Mutations in a nanobody designed against a plant KH domain

The target was the ATP-dependent RNA helicase PRP5/DDX46/KHDC4 KH domain-containing protein from Pentapetalae.

Target sequence: MNGGYGVEELEINDFPQNARWRLTRKETLAPISEWTGAAISTRGQYFAPGRIPGPGERKLYLFIEGPNEQSAKKAKSELKRVLEDIMKQTLQSASHPGKNNFIETRLPSENGHEVA

Starting nanobody, numbered sequentially like the target: QVQLQESGGGLVQPGGSLRLSCAASGSISSLSYLGWYRQDPGKGRELVALIASSGFTIYAGSVKGRFTISRDNAKNTVYLEMSSLKPEDTAVYYCNAILITTSDGLIHFWGQGTQVTVSS

Predicted complex (target, then binder):
Amino acid sequence: MNGGYGVEELEINDFPQNARWRLTRKETLAPISEWTGAAISTRGQYFAPGRIPGPGERKLYLFIEGPNEQSAKKAKSELKRVLEDIMKQTLQSASHPGKNNFIETRLPSENGHEVA
Amino acid sequence: QVQLQESGGGLVQPGGSLRLSCAASGSISSLSYLGWYRQDPGKGRELVALIASSGFTIYAGSVKGRFTISRDNAKNTVYLEMSSLKPEDTAVYYCNAILITTSDGLIHFWGQGTQVTVSS
């Protein structure tokens, strides 16, 4: 049952740029790929909030291929764990709400990347 | 704009359970996250749990395993099931919606807050 080629996907489009960038770095992906035996590649393209993909287009995601289903599932699980850690770091503090319900917070830059 | 209506807070004994609810309305079609932050007096607001539109969940370490976040997309409502409550969970809990801007900013929308008090 679990001996066949494994494929998993993890959509990352709706995460902050910092998280999307960190999750696509070689330094992040290589250890996971090595440990699990799965290959991980970035597919699709980024769509800002409110934008809808056109025909044939997909929101940004990680494509995960393993020699078996367990390898791919392990990689997806580890990617989710790493993503959760990144998100906790990114979102841990938020601006105190003032009189309005609208507060903008700038995302931190990682490894010299500029937030544009 | 986005409006968030919270309910479910209250007084509960240690070890007890509560369920918080938050209904989102307004210009909500592109919100990236819904969830909860909490705040002690005189301190900053801290993350409790968030759920992305994809269903991905994020929990603070202090609540993981005790709290469960879920969302009902048809009702645009997010829920926080809180169990094994401790006195340190006492705080004002704020429903939070987050939109990611094209300039990589996060825009937070907040509810009015609901008090959760855990005391013997």

All structures and binding effects described here were predicted by computation, not measured.

The first mutant combined the binder mutations S30I and F56D, and predicted affinity decreased sharply. S30, in CDR1, had made no stable contact, whereas F56, in CDR2, had rested against target F15, L83 and E84. The mutant could not be placed reliably. An aspartate beside hydrophobic side chains and acidic E84 was the likelier cause, though untested alone.

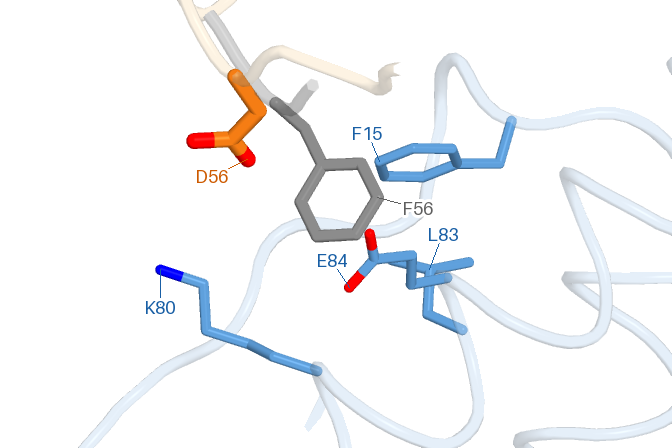
F56D near target F15, K80, L83 and E84, with the old side chain gray, the new one orange and target residues blue. Only one of the repeated predictions is pictured each time, with dashes for its possible hydrogen bonds; the discussion ignores those that don't recur across predictions.

F109H, in CDR3, left predicted affinity about the same. The contact between position 109 and target F102 disappeared, but the binder shifted and its H108 met F102 instead, perhaps compensating. The starting design remained the current lead.

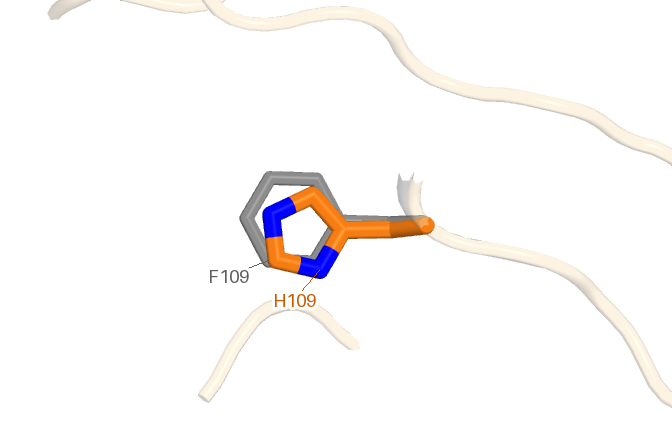
F109H, with the earlier binder overlaid on the new pose and no target residue close enough to draw.

S32N with A52S also made little difference to the prediction and was not kept. In CDR1, the longer N32 only grazed target D14, while CDR2 position 52 had no lasting contact as either residue.

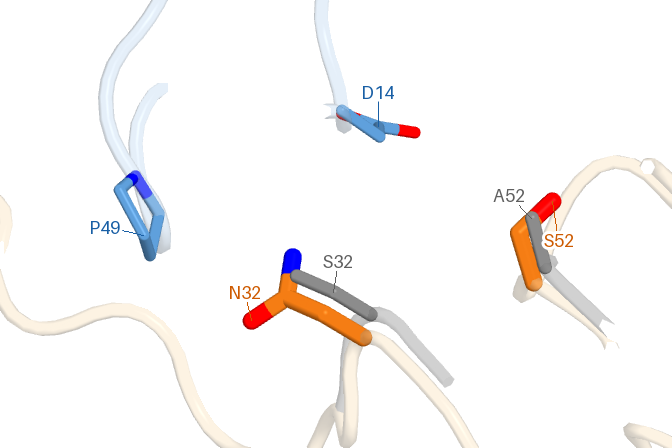
S32N and A52S, shown with target D14 and P49.

The mutant carrying L50F, S103T and G105E was a better predicted binder and became the current lead. In CDR2, F50 lay against target L91 as leucine had, and in the shifted pose framework L47 also reached L91. Neither T103 nor E105, in CDR3, held a contact, although G105 had brushed target E104, T105 and R106. Fuller hydrophobic coverage of L91 may have helped, but the three mutations were not separated.

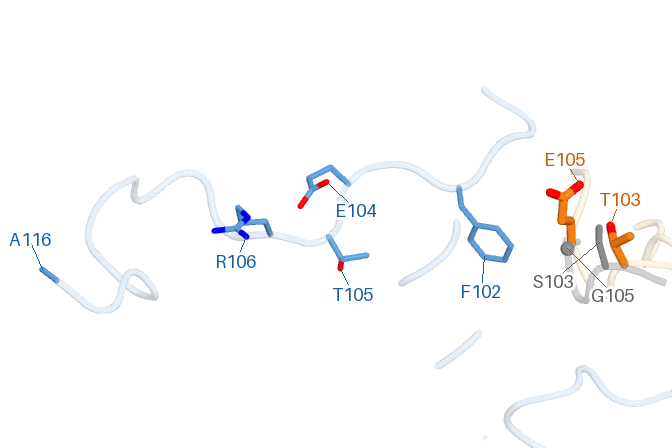
S103T and G105E, shown with target F102, E104, T105, R106 and A116.

Together, F50L, F56K and I100K were predicted to diminish binding severely. No dependable pose emerged. In the current lead, F50 covered target L91, F56 met F15, K80, L83 and E84, and CDR3 residue I100 lay on P16. Charged lysines probably suited these largely nonpolar sites poorly.

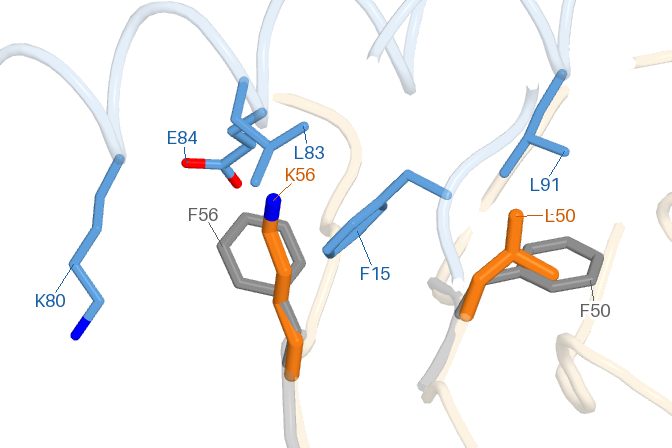
F56K and F50L overlaid on the earlier pose, with target F15, K80, L83, E84 and L91.

With F56V, E105S and L106Y, predicted affinity was far lower. Again the complex could not be modelled with confidence. Valine may have been too short to fill the site of F56, but tyrosine might also have disturbed the contact between binder L106 and target P16. Binder E105 had no stable contact to lose.

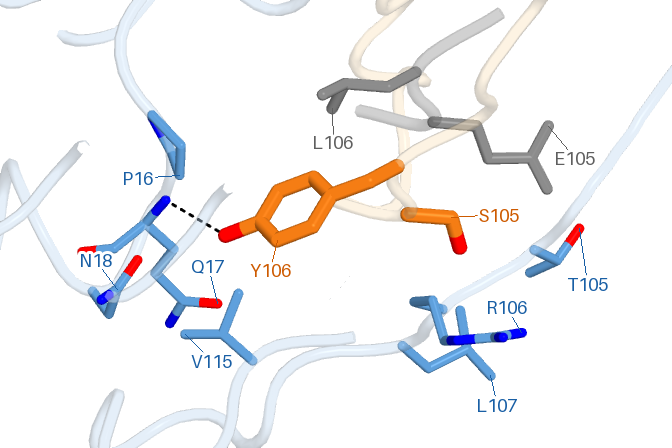
L106Y and E105S, shown with target P16, Q17, N18, T105, R106 and L107.

D104W, in CDR3, came out far behind in the prediction. The aspartate had formed a salt bridge with target R20 and a hydrogen bond to the backbone of Q17. Tryptophan lay against target P16, Q17, R20 and Y46 but made neither polar interaction, suggesting that added bulk could not replace the carboxylate.

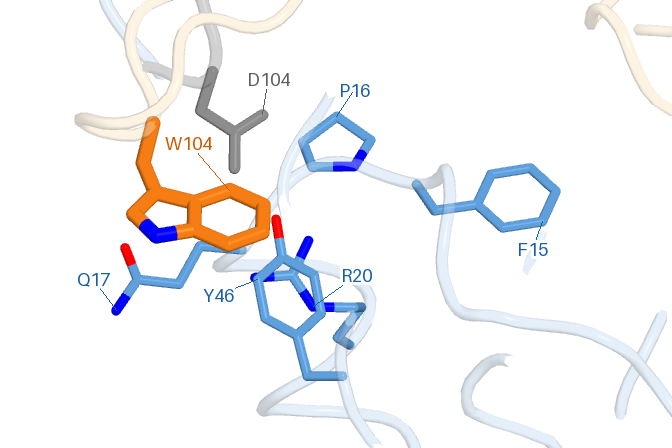
D104W among target F15, P16, Q17, R20 and Y46.

Pairing F50L with T101P gave a much poorer predicted binder. L50 still met target L91, and P101 skimmed target P49 as threonine had. However, the pose moved and binder D104 lost its salt bridge to target R20. Proline may have distorted CDR3, although the smaller side chain at position 50 could also have contributed.

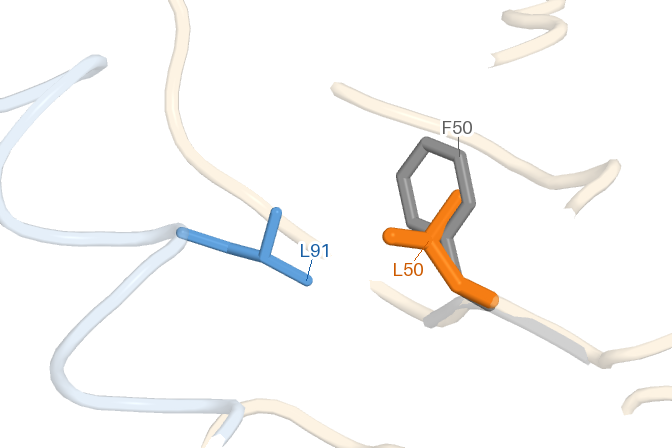
F50L beside target L91, with the earlier binder overlaid on the new pose.

Predicted affinity was essentially unchanged by I98T, in CDR3. Threonine sat more closely against target L91, binder L31 reached target D14 and P49, and binder Y33 hydrogen-bonded to the D14 backbone. These additions brought no clear benefit, and the current lead stood.

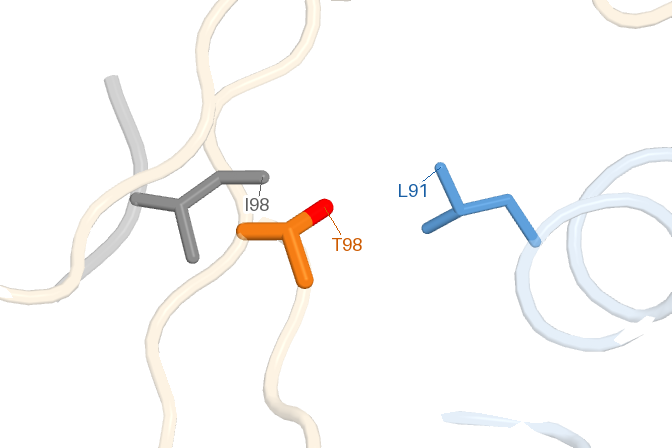
I98T beside target L91.

D104E with L106I decreased predicted affinity. Glutamate preserved the interactions with target Q17 and R20, whereas I106 left target P16 and only grazed T90. Binder I98 moved closer to target L91. The lost P16 contact was a plausible cause, though a cost from the longer acid could not be excluded.

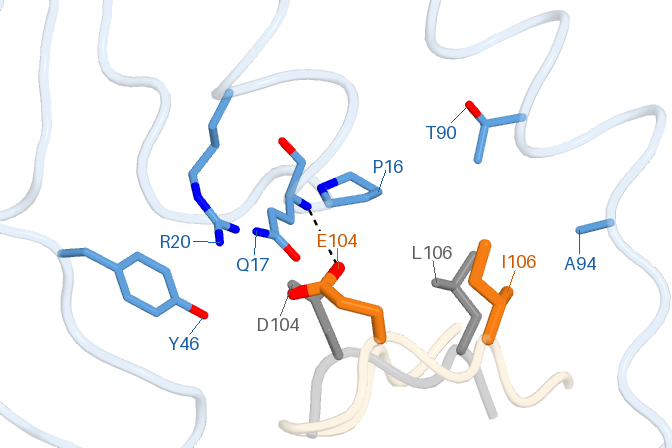
D104E and L106I near target P16, Q17, R20 and T90, with the earlier binder overlaid on the new pose.

Y33F, in CDR1, was predicted to boost binding and was carried forward. In the current lead, tyrosine had contacted target F15 and M87 without a hydrogen bond. Phenylalanine kept both contacts and added P16, although the shifted pose lost a backbone hydrogen bond between binder Y59 and target K88. This nonpolar patch apparently preferred a ring without the hydroxyl.

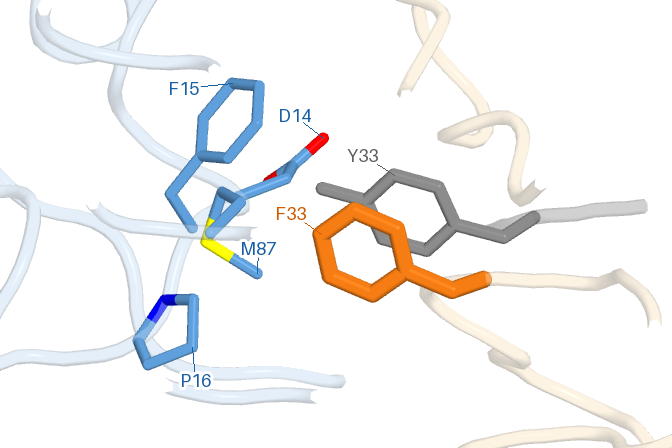
Y33F, shown with target D14, F15, P16 and M87.

The combination of S54L, Y59R and T101M came out about level with the current lead and was set aside. L54 and M101 made only glancing contacts. R59 kept the hydrogen bond to target E84, which used the binder's backbone and so needed no particular side chain. Framework R45 gained a backbone hydrogen bond to target Q92, without evident benefit.

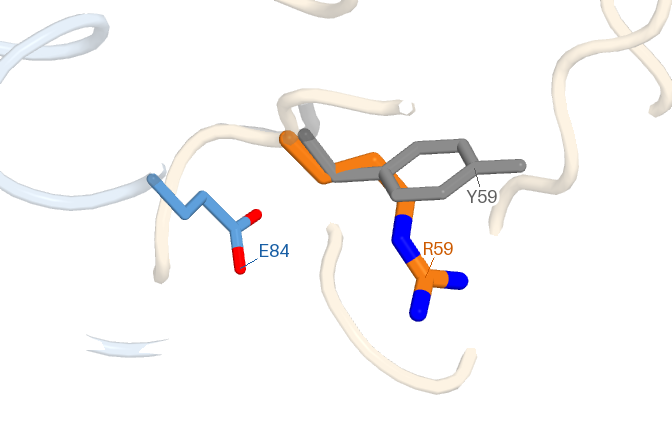
Y59R beside target E84.

Predicted affinity fell steeply with F50L, F56H and T101F. L50 stayed on target L91, but H56 retained only F15 and K80, losing L83 and E84, and F101 made no stable contact. As the pose changed, framework Y37 and R45 lost target S95, and L47 lost K88. The smaller, more polar histidine probably filled its site less well, though the other mutations may have shared the blame.

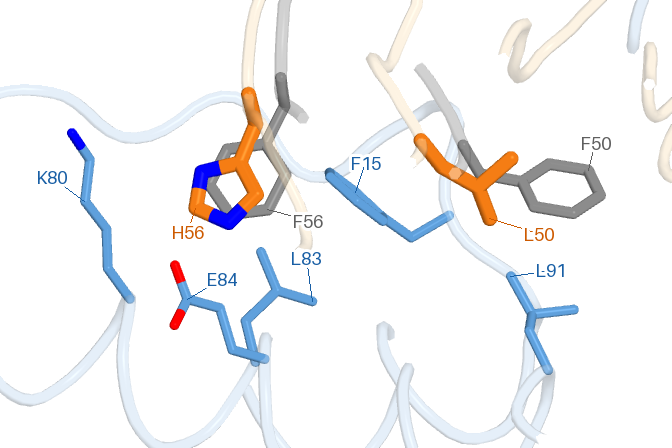
F56H and F50L, shown with target F15, K80, L83, E84 and L91.

S32N with S53R increased predicted affinity, and this mutant became the current lead. Both serines had only brushed target D14. Now N32 hydrogen-bonded to its backbone and R53, in CDR2, formed a salt bridge with its side chain, despite the like charge of target K59 nearby. The pose shifted, and binder R45 gained a backbone hydrogen bond to target Q92. Since S32N had done little alongside A52S, arginine or the pairing probably mattered.

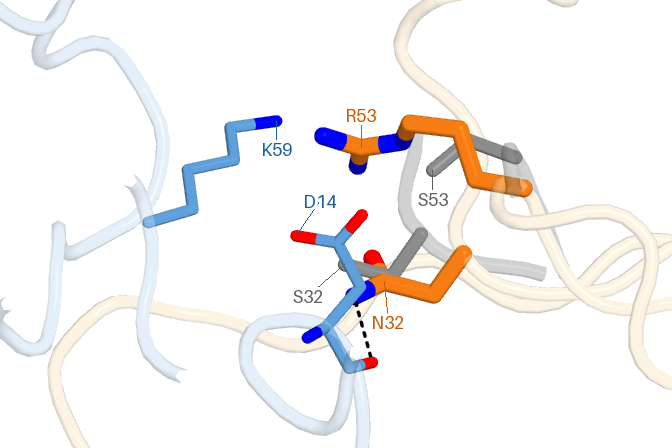
S53R and S32N, shown with target D14 and K59.

T57S, in CDR2, lowered predicted affinity. Threonine had made only slight contact with target E84, and serine made none that lasted. The binder settled differently, gaining contacts with target S95 and K88 but losing two hydrogen bonds to Q92 and the packing of its Y37 on L91. The threonine methyl may have steadied the binder's conformation.

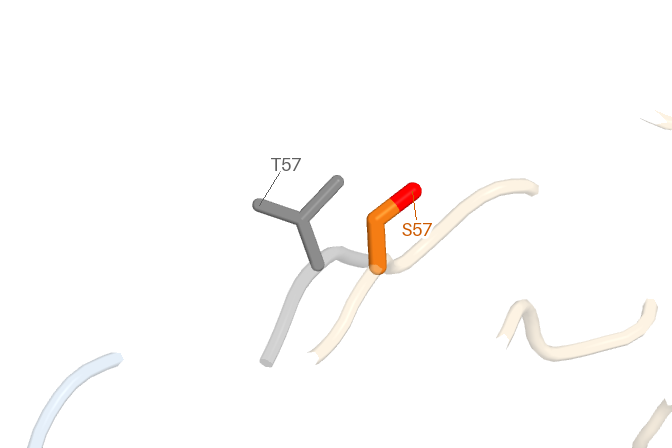
T57S, with no target residue close enough to draw.

I100F gave a poorer predicted binder. Both side chains rested on target P16, and in the altered pose binder D104 gained a hydrogen bond to the backbone of target N18. These contacts did not explain the decrease.

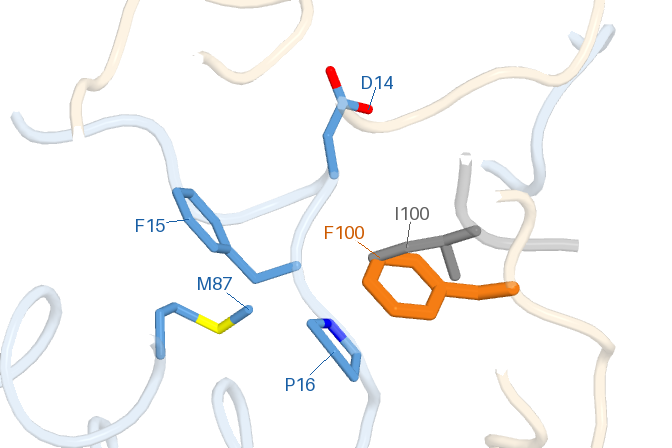
I100F, shown with target D14, F15, P16 and M87.

The mutant with F33L, S54R and D104R came out behind in the prediction. L33 lost target F15 and P16 and scarcely reached M87, while R104 gave up the salt bridge to target R20. In the shifted pose, R54 formed a salt bridge with target E11, R104 a backbone hydrogen bond with target L107, and several hydrophobic contacts appeared. These gains apparently did not offset the losses.

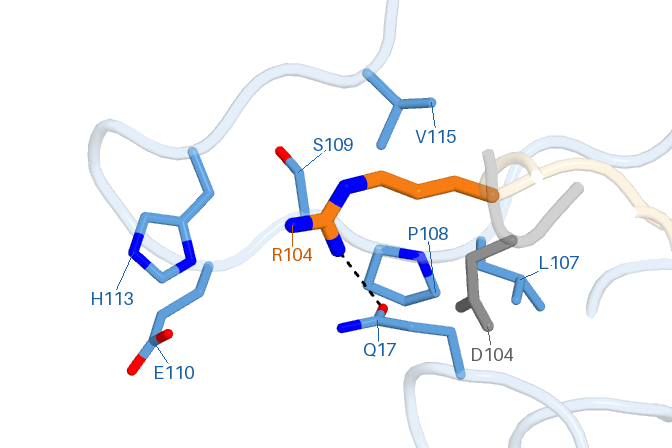
D104R, shown with target Q17, L107, P108, S109 and E110.

The best design overall carried S32N, Y33F, L50F, S53R, S103T and G105E. It had a confidently modelled interface and far higher predicted affinity than the starting nanobody.

Final sequence: QVQLQESGGGLVQPGGSLRLSCAASGSISSLNFLGWYRQDPGKGRELVAFIARSGFTIYAGSVKGRFTISRDNAKNTVYLEMSSLKPEDTAVYYCNAILITTTDELIHFWGQGTQVTVSS

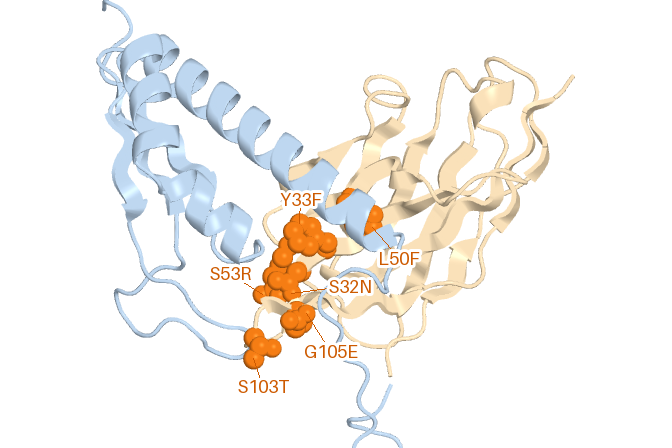
The final complex, with the target pale blue, the binder pale orange and side chains that differ from the start as orange spheres.

The predictions favored phenylalanines on this target's hydrophobic surface: binder F33 over F15, P16 and M87, F56 against F15, K80, L83 and E84, and F50 on L91. Only F33 was supported by a single mutation, but every mutant that replaced F56 or restored L50 fared much worse. Binder Y37, L47 and I58 extended this packing along the target helix bearing E84 to S95.

Around that core, the predictions favored an acid at binder position 104 for target R20 and the Q17 backbone, and N32 with R53 for target D14. Binder Y59 and K64 engaged target E84 throughout the comparison of starting and final designs. The changes to avoid, by prediction, were small or polar residues at 56, tryptophan or arginine at 104, phenylalanine in place of I100, and serine in place of T57. Extra contacts alone did not reliably raise predicted affinity.